# Nanobody variants against a putative PIN family toxin

The target is a putative toxin-antitoxin system toxin component of the PIN family, from the PVC group.

Target sequence: MKQLPRIVIDTNVFLSALRSRQGASSKLLSQVGDKRFVTCISAPLIFEYEATAKREQRPKKPAEKDIDDILDYLCAVGEAVKTSYLWRPMAKDPQDEMLVELAVAGGCGRIITFNKRDLPDVGRIGIKLQTPKEFLMEMEK

Starting nanobody, numbered sequentially along the chain: QVQLVESGGGLVQAGGSLRLSCAASGFTRPILYMAWYRQAPGKEREWVAAIIVSSGTTKYADSVKGRFTISRDNAKNTVYLQMNSLKPEDTAVYYCYVLSFGSYWGQGTQVTVSA

This is the structural model for those sequences.
């Protein structure tokens, strides 16, 4: 029996889930907590979700209270991972470093993202980059 | 249009039982979390019990643990609160809460437990 997949969800997928009623990102987010996979989170990642979602300038931006409630939900159903990189990412793309550090520390074989090209080459350390659609299709097997 | 319809409240003697129901309809996005809250006169609304839809995991406030059971009918998007061994302290308006990429509240149903 294979170990359950352990995943990290990139902020761009989280934001896409907030925007889209019927997209793969929304479906993936609704399945966090499902016993078929483990979703890893960290304090820096949750802070990034919050800051980015609340700062986003769109006509149908969710109310800040709704964003808070969704983040509280993710904290309740996700697996919290303590990372040593909490306070001081480098000046270059600290979001990418934060995601990779979380994935390594949490033993996550997958980062779910739309932005595969901008992430470091993580394949050499056994981490697969997948879109929400790719991951969901794999879980349906 | 989102609609939450609560039922099952009423007057009951201490030690008795009631079953609350909340039928959720009109949601176009997945429901993530369903819960019951209650509010006694002059007090803040307090969380009572919840069910995480994706896993079926249930959680309870300490004050109701062992007496109340939350459950869900997946086919109907209906959540229930079975309340046993009721005490006068359980007297409150009980509210259905649903999280579905936004927060939704029912209008409440009165539960009164007489000594």
């Amino acid at each position: 029996m294979k170990q359950l997949p352990r995943i990290v969800i990139d902020t761009n997928v989280f934001l896409s889930a907030l925007r889209s009623r019927q997209g793969a990102s929304s479906k993936l987010l609704s399945q966090v907590g499902d016993k078929r996979f483990v979703t890893c989170i960290s304090a820096p990642l949750i802070f990034e979700y919050e800051a980015t979602a609340k700062r986003e300038q769109r006509p149908k931006k969710p109310a800040e209270k709704d964003i808070d409630d969704i983040l509280d939900y993710l904290c309740a159903v996700g697996e919290a991972v303590k990372t040593s990189y909490l306070w001081r990412p480098m000046a270059k793309d600290p979001q990418d470093e934060m995601l990779v550090e979380l994935a390594v520390a949490g033993g996550c074989g997958r980062i779910i993202t739309f932005n595969k090209r901008d992430l470091p080459d993580v394949g050499r350390i056994g981490i697969k980059l997948q879109t929400p659609k790719e991951f969901l299709m794999e879980m349906e097997k | 249009q989102v609609q939450l319809v609560e039922s099952g409240g009423g007057l009951v003697q201490a030690g008795g039982s009631l079953r609350l129901s909340c039928a959720a309809s009109g949601f176009t996005r997945p429901i993530l979390y369903m819960a019951w809250y209650r509010q006694a006169p002059g007090k803040e609304r307090e969380w009572v019990a919840a069910i995480i839809v994706s896993s079926g995991t249930t959680k309870y406030a300490d004050s109701v643990k062992g007496r109340f059971t939350i459950s869900r009918d997946n086919a109907k998007n209906t959540v229930y609160l079975q309340m046993n061994s009721l005490k006068p302290e359980d007297t409150a308006v009980y509210y259905c809460y649903v999280l579905s990429f936004g927060s939704y509240w029912g209008q409440g149903t009165q539960v009164t437990v007489s000594a």

All structures and binding outcomes below are computational predictions, not measurements.

## 1. Positions 54 and 101

The binder edits are S to V at position 54 and F to Y at position 101. S54 contacts target Q31 and hydrogen-bonds to the target V32 backbone; F101 rests against target A17 and L29. Here the edits lower predicted binding. No reliable pose emerges. Losing one hydroxyl or placing another among nonpolar residues may be responsible.

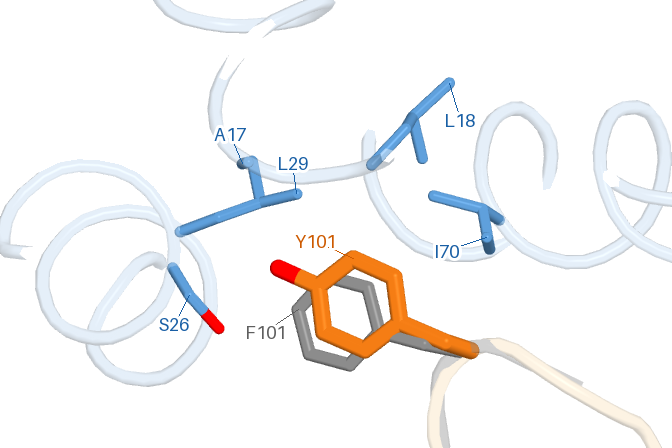
F to Y at position 101 (old side chain gray, new orange), overlaid on the parent's pose near target A17 and L29 (blue). The close-ups each come from a single predicted structure, whose polar contacts are dashed; a bond that most other predictions lack is treated as absent in the text.

## 2. Positions 28, 29 and 99

This variant changes T to Q at position 28, R to W at 29 and L to I at 99. T28 grazes target R21, R29 hydrogen-bonds to target S26 and the A17, L18 and S20 backbone, and L99 contacts target D69, I70 and Y73. Put simply, the binder is predicted to stick far less tightly. Its placement is uncertain, though tryptophan may be too bulky here.

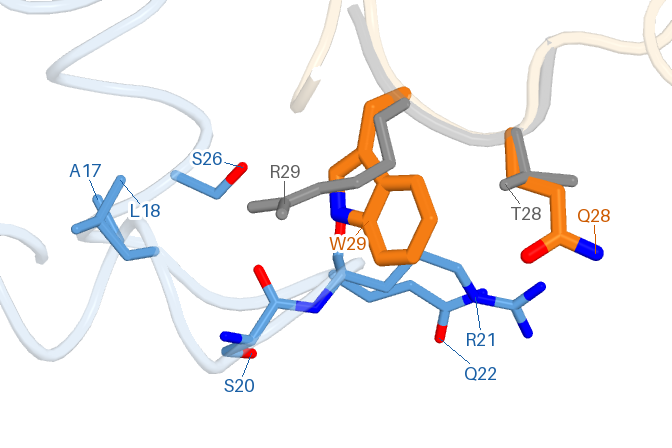
Edits at positions 28 and 29, overlaid on the parent's pose near target R21 and S26.

## 3. Positions 52 and 99

The edits are I to L at position 52, which contacts target V77, and L to P at 99, which meets target D69, I70 and Y73. Checked in silico, this looks like a large downgrade. The complex is not confidently modelled; proline, lacking a backbone NH, could distort CDR3.

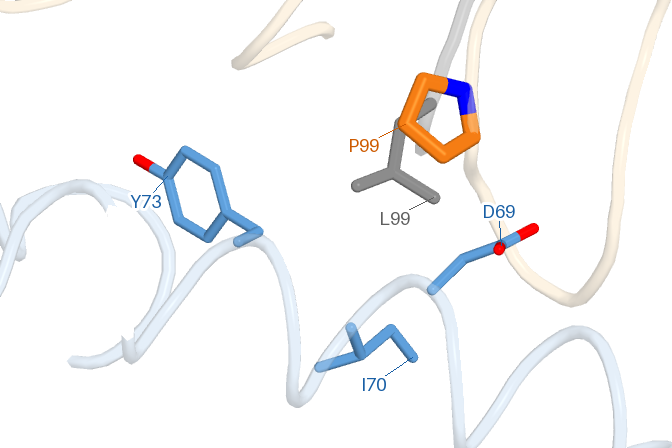
L to P at position 99, overlaid on the parent's pose near target D69, I70 and Y73.

## 4. Positions 28 and 29

This variant changes T to N at position 28, beside target R21, and R to V at 29, which hydrogen-bonds to the target backbone and S26. With these edits, the target is expected to find a tighter partner. N28 brushes target Q22, and V29 contacts target R21 and Q22. Binder P30 gains target S26 and binder L32 gains target I70, although L99 loses target Y73. A shorter residue may let CDR1 settle closer. This variant becomes the parent.

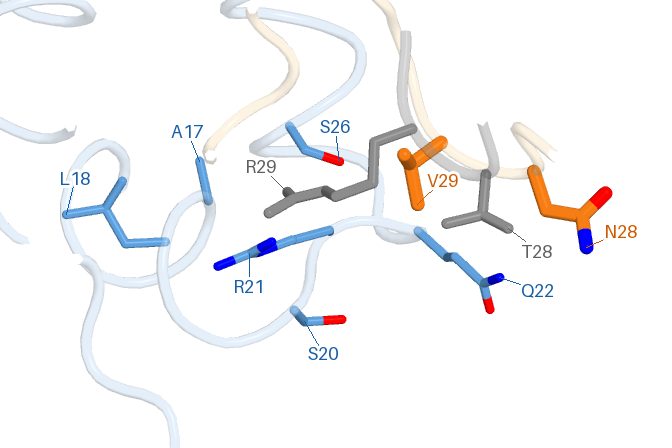
Edits at positions 28 and 29 near target R21 and Q22.

## 5. Positions 100 and 102

The edits are S to G at position 100 and G to P at 102. Both old residues graze target R21, and G102 also skims target D66 and I70. Here predicted binding falls sharply. No dependable pose results, possibly because shifting backbone flexibility reshapes CDR3.

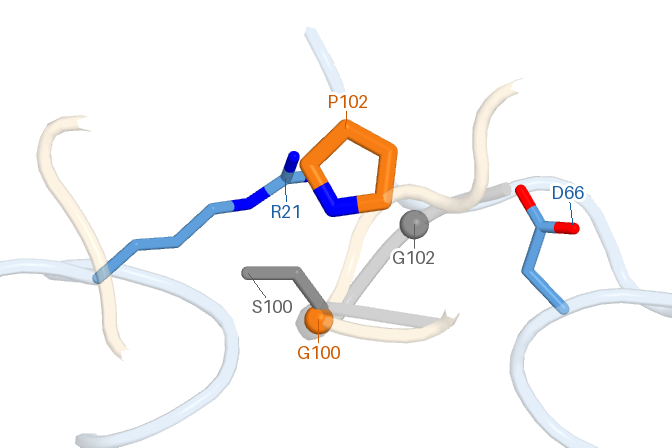
Edits at positions 100 and 102, overlaid on the parent's pose near target R21 and D66.

## 6. Positions 29, 30 and 33

This variant changes V to G at position 29, P to Y at 30 and Y to V at 33. These residues contact target R21 and Q22, S26 and S30, and Y73, respectively. Put simply, the binder is predicted to stick much more tightly. Y30 spans target Q22, S26, K27 and S30, G29 makes little contact, and V33 retains target Y73. Binder N28 now rests on target Q22, and I52 reaches target Y73. The broad tyrosine ring plausibly helps, but no edit is isolated. All three carry forward into the new parent.

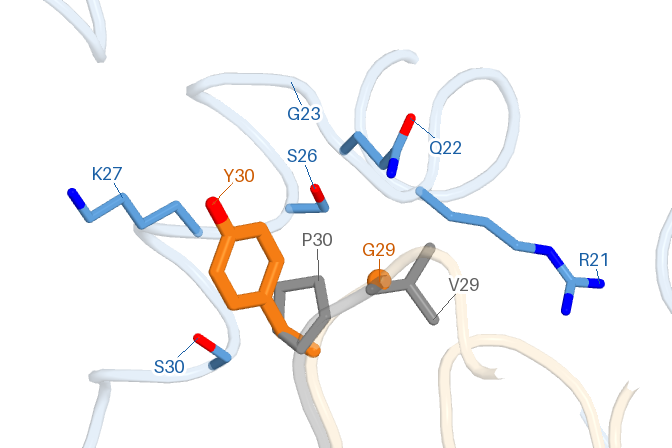
Edits at positions 29 and 30 near target Q22, S26, K27 and S30.

## 7. Positions 28 and 29

The edits are N to T at position 28, which rests on target Q22, and G to R at 29, which skims target R21 and Q22. In silico, this looks like a downgrade. T28 hydrogen-bonds to target R21, and R29 recovers its bonds to the target backbone. However, binder Y30 loses target Q22, L32 loses target I70, and F101 loses its backbone bond to target R21. The added bonds apparently cost fit elsewhere.

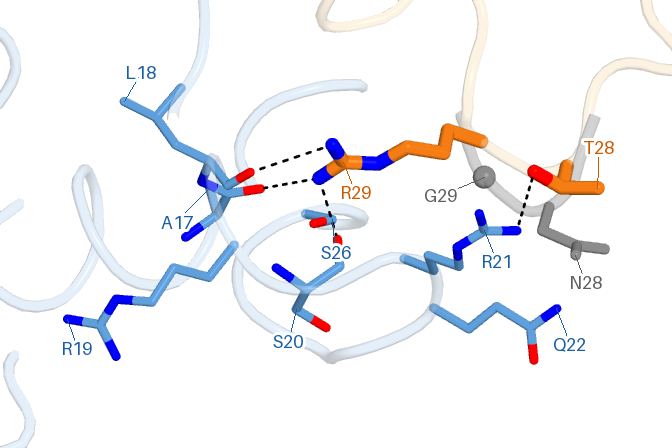
Edits at positions 28 and 29 near target A17, L18, S20 and R21.

## 8. Positions 28, 29 and 101

This variant changes N to T at position 28, G to F at 29 and F to G at 101. The first two border target Q22, while F101 contacts target A17, R21, S26, L29 and I70. The target is expected to find this a far looser partner. The pose is uncertain; removing the ring at 101 probably empties a hydrophobic site.

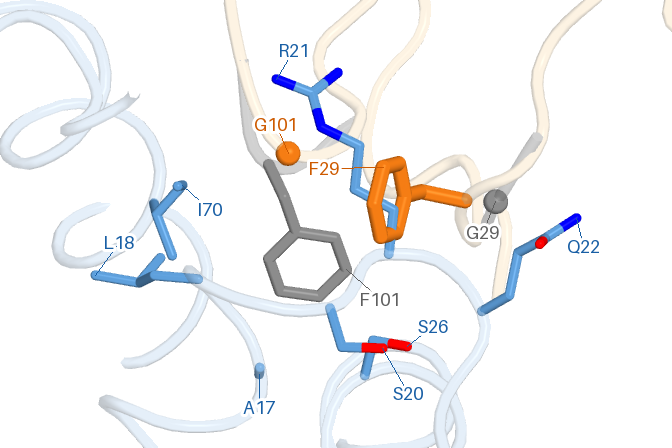
Edits at positions 29 and 101, overlaid on the parent's pose near target A17, R21 and I70.

## 9. Positions 32, 54 and 102

The edits are L to M at position 32, S to V at 54 and G to N at 102. L32 contacts target S30, I70 and Y73, S54 bonds to the target V32 backbone, and G102 grazes target R21 and D66. Here the edits lower predicted binding. N102 hydrogen-bonds to target R21 and D66, but M32 misses target I70. V54 touches target Q31, G33 and D34 without serine's bond. These losses may outweigh the gains.

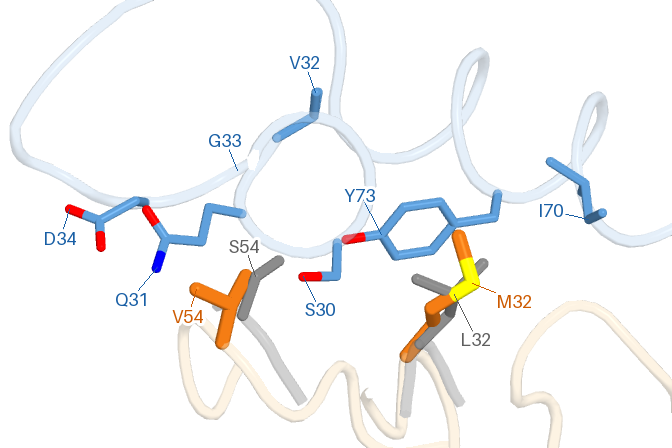
Edits at positions 32 and 54 near target Q31, V32 and Y73.

## 10. Positions 30 and 54

This variant changes Y to N at position 30, which spans target Q22, S26, K27 and S30, and S to R at 54, which bonds to target V32. Put simply, modelled binding is much weaker. No trustworthy pose emerges. Asparagine presumably covers less surface, and arginine may crowd the target loop.

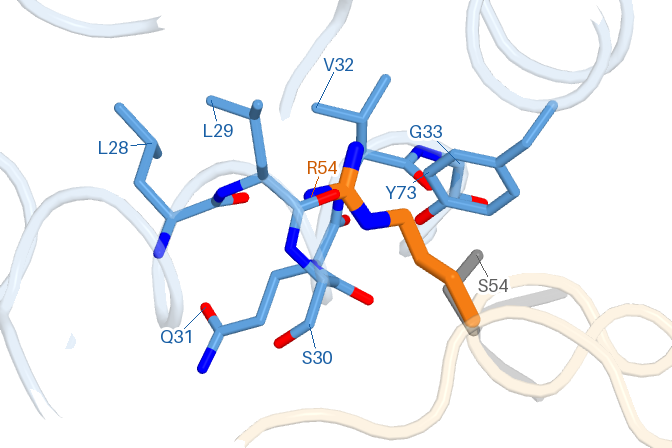
S to R at position 54, overlaid on the parent's pose near target Q31 and V32.

## 11. Positions 29 and 54

The edits are G to T at position 29, near target R21 and Q22, and S to F at 54, beside target Q31 and V32. In silico, this looks like a major downgrade. T29 bonds to the target R21 backbone, and F54 contacts target Q31 and D34. Losing the bond to target V32 and binder L32's contact with target I70 may contribute.

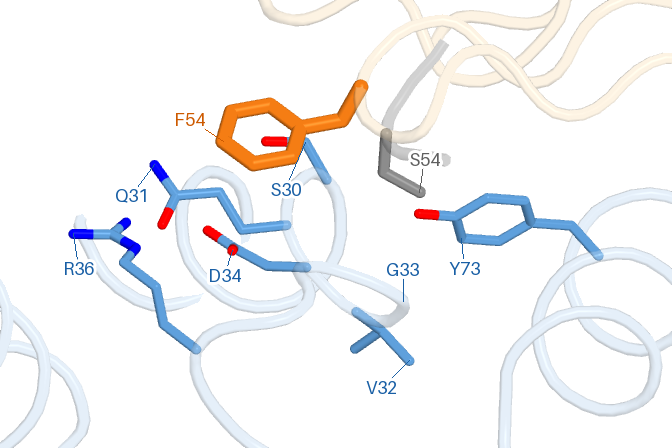
S to F at position 54 near target Q31, V32 and D34.

## 12. Positions 30 and 101

This variant changes Y to P at position 30, which covers target Q22, S26, K27 and S30, and F to W at 101, which sits among target A17, L29 and I70. The target is expected to find this a much looser partner. W101 adds target L18 and a hydrogen bond to target S26, but P30 keeps only target S30, and binder L32 loses target I70. Lost tyrosine coverage is a likely cause, though tryptophan may share responsibility.

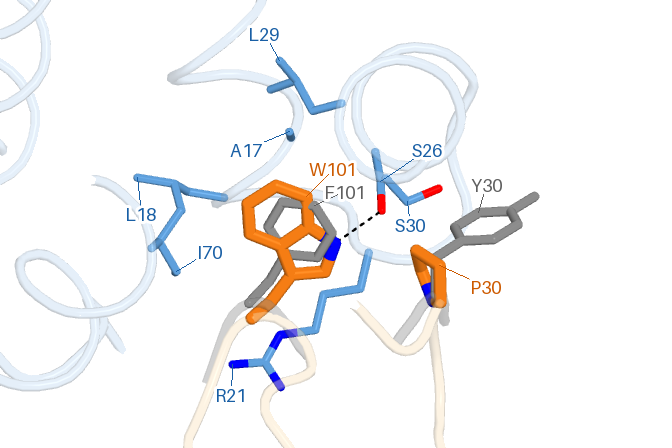
Edits at positions 30 and 101 near target L18, S26 and S30.

## 13. Positions 30, 33 and 101

The edits are again Y to P at position 30 and F to W at 101, both bordering target S26, plus V to R at 33, which contacts target Y73. Here predicted binding drops steeply. The pose is unreliable, and the other two edits already fare poorly together, leaving arginine's effect unclear.

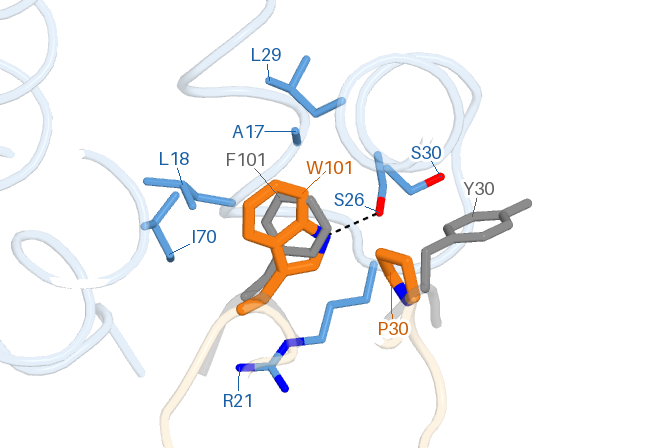
Edits at positions 30 and 101 near target S26, L29 and S30.

## 14. Positions 30 and 99

This variant changes Y to W at position 30, which lies along target S26, K27 and S30, and L to T at 99, which contacts target D69 and I70. Put simply, the binder is predicted to hold far less tightly. Its placement is doubtful. Tryptophan may fit poorly, or threonine may supply too little nonpolar surface.

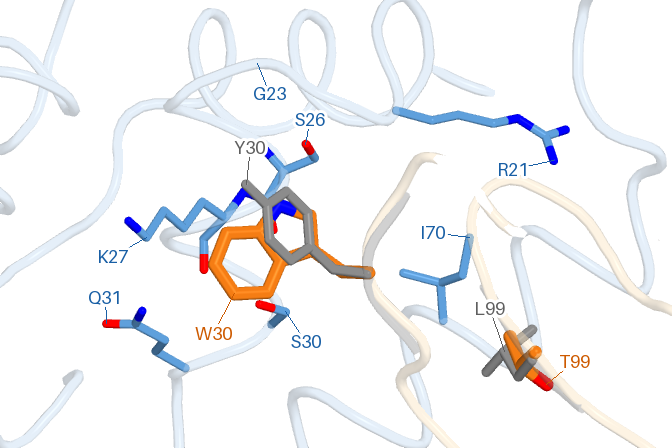
Edits at positions 30 and 99, overlaid on the parent's pose near target K27 and I70.

## 15. Positions 32, 100 and 101

The edits are L to F at position 32, S to T at 100 and F to L at 101. L32 contacts target S30, I70 and Y73, S100 grazes target R21, and F101 reaches from target A17 to I70. In silico, this looks like a large downgrade. F32 trades target I70 for L29, T100 stays peripheral, and L101 gains target L18 but loses S26 and L29. Swapping the ring's position probably spoils the hydrophobic fit.

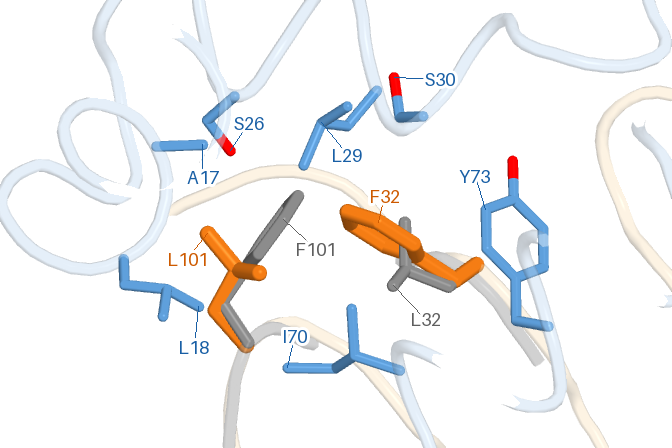
Edits at positions 32 and 101 near target L29, I70 and Y73.

## 16. Positions 52 and 99

This variant changes I to V at position 52, which contacts target Y73 and V77, and L to I at 99, which meets target D69 and I70. The target is expected to find this a far looser partner. V52 loses target V77, I99 loses target I70, and binder S103 loses its backbone bond to target D66. Reach and branching appear to matter even among similar side chains.

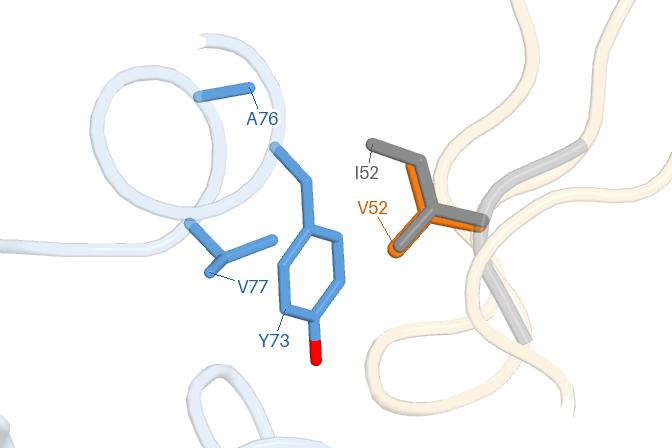
I to V at position 52 near target Y73 and V77.

## 17. Positions 29 and 32

The edits are G to T at position 29, near target R21 and Q22, and L to I at 32, against target S30, I70 and Y73. Here predicted binding falls markedly. No reliable pose is available to explain it, though two β-branched residues could strain CDR1.

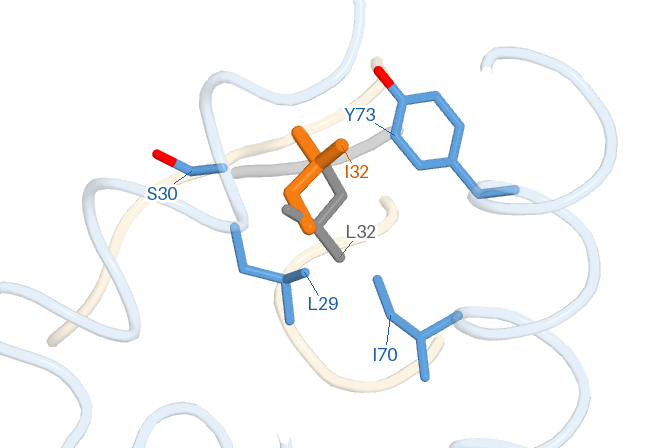
L to I at position 32 near target S30, I70 and Y73.

## What the predictions favor

Variant 6 is the best design, with a confidently modelled interface and far stronger predicted binding than the start. It carries T to N at position 28, R to G at 29, P to Y at 30 and Y to V at 33.

Final sequence: QVQLVESGGGLVQAGGSLRLSCAASGFNGYILVMAWYRQAPGKEREWVAAIIVSSGTTKYADSVKGRFTISRDNAKNTVYLQMNSLKPEDTAVYYCYVLSFGSYWGQGTQVTVSA

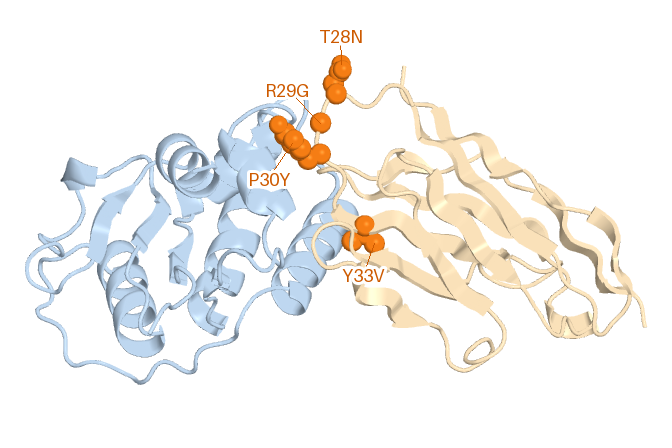
The final complex, with target pale blue, binder pale orange and changed side chains as orange spheres.

The predictions favor a hydrophobic center: binder F101 against target A17, L29 and I70, with binder L32, V33, I52 and L99 covering target I70, Y73 and V77. In CDR1, they favor glycine at 29 between N28 and Y30, whose ring lies across target Q22, S26, K27 and S30. Polar side chains complete the interface: binder S54 bonds to the target V32 backbone, Y97 to target D69, S103 to target D66 and Y104 to target R21.

Because edits always come in combination, these preferences are inferences. The predictions disfavor enlarging positions 29 or 54, replacing the rings at 30 or 101, reshaping the aliphatic residues at 32, 52 or 99, and adding proline to CDR3. Extra hydrogen bonds do not appear to compensate for lost packing.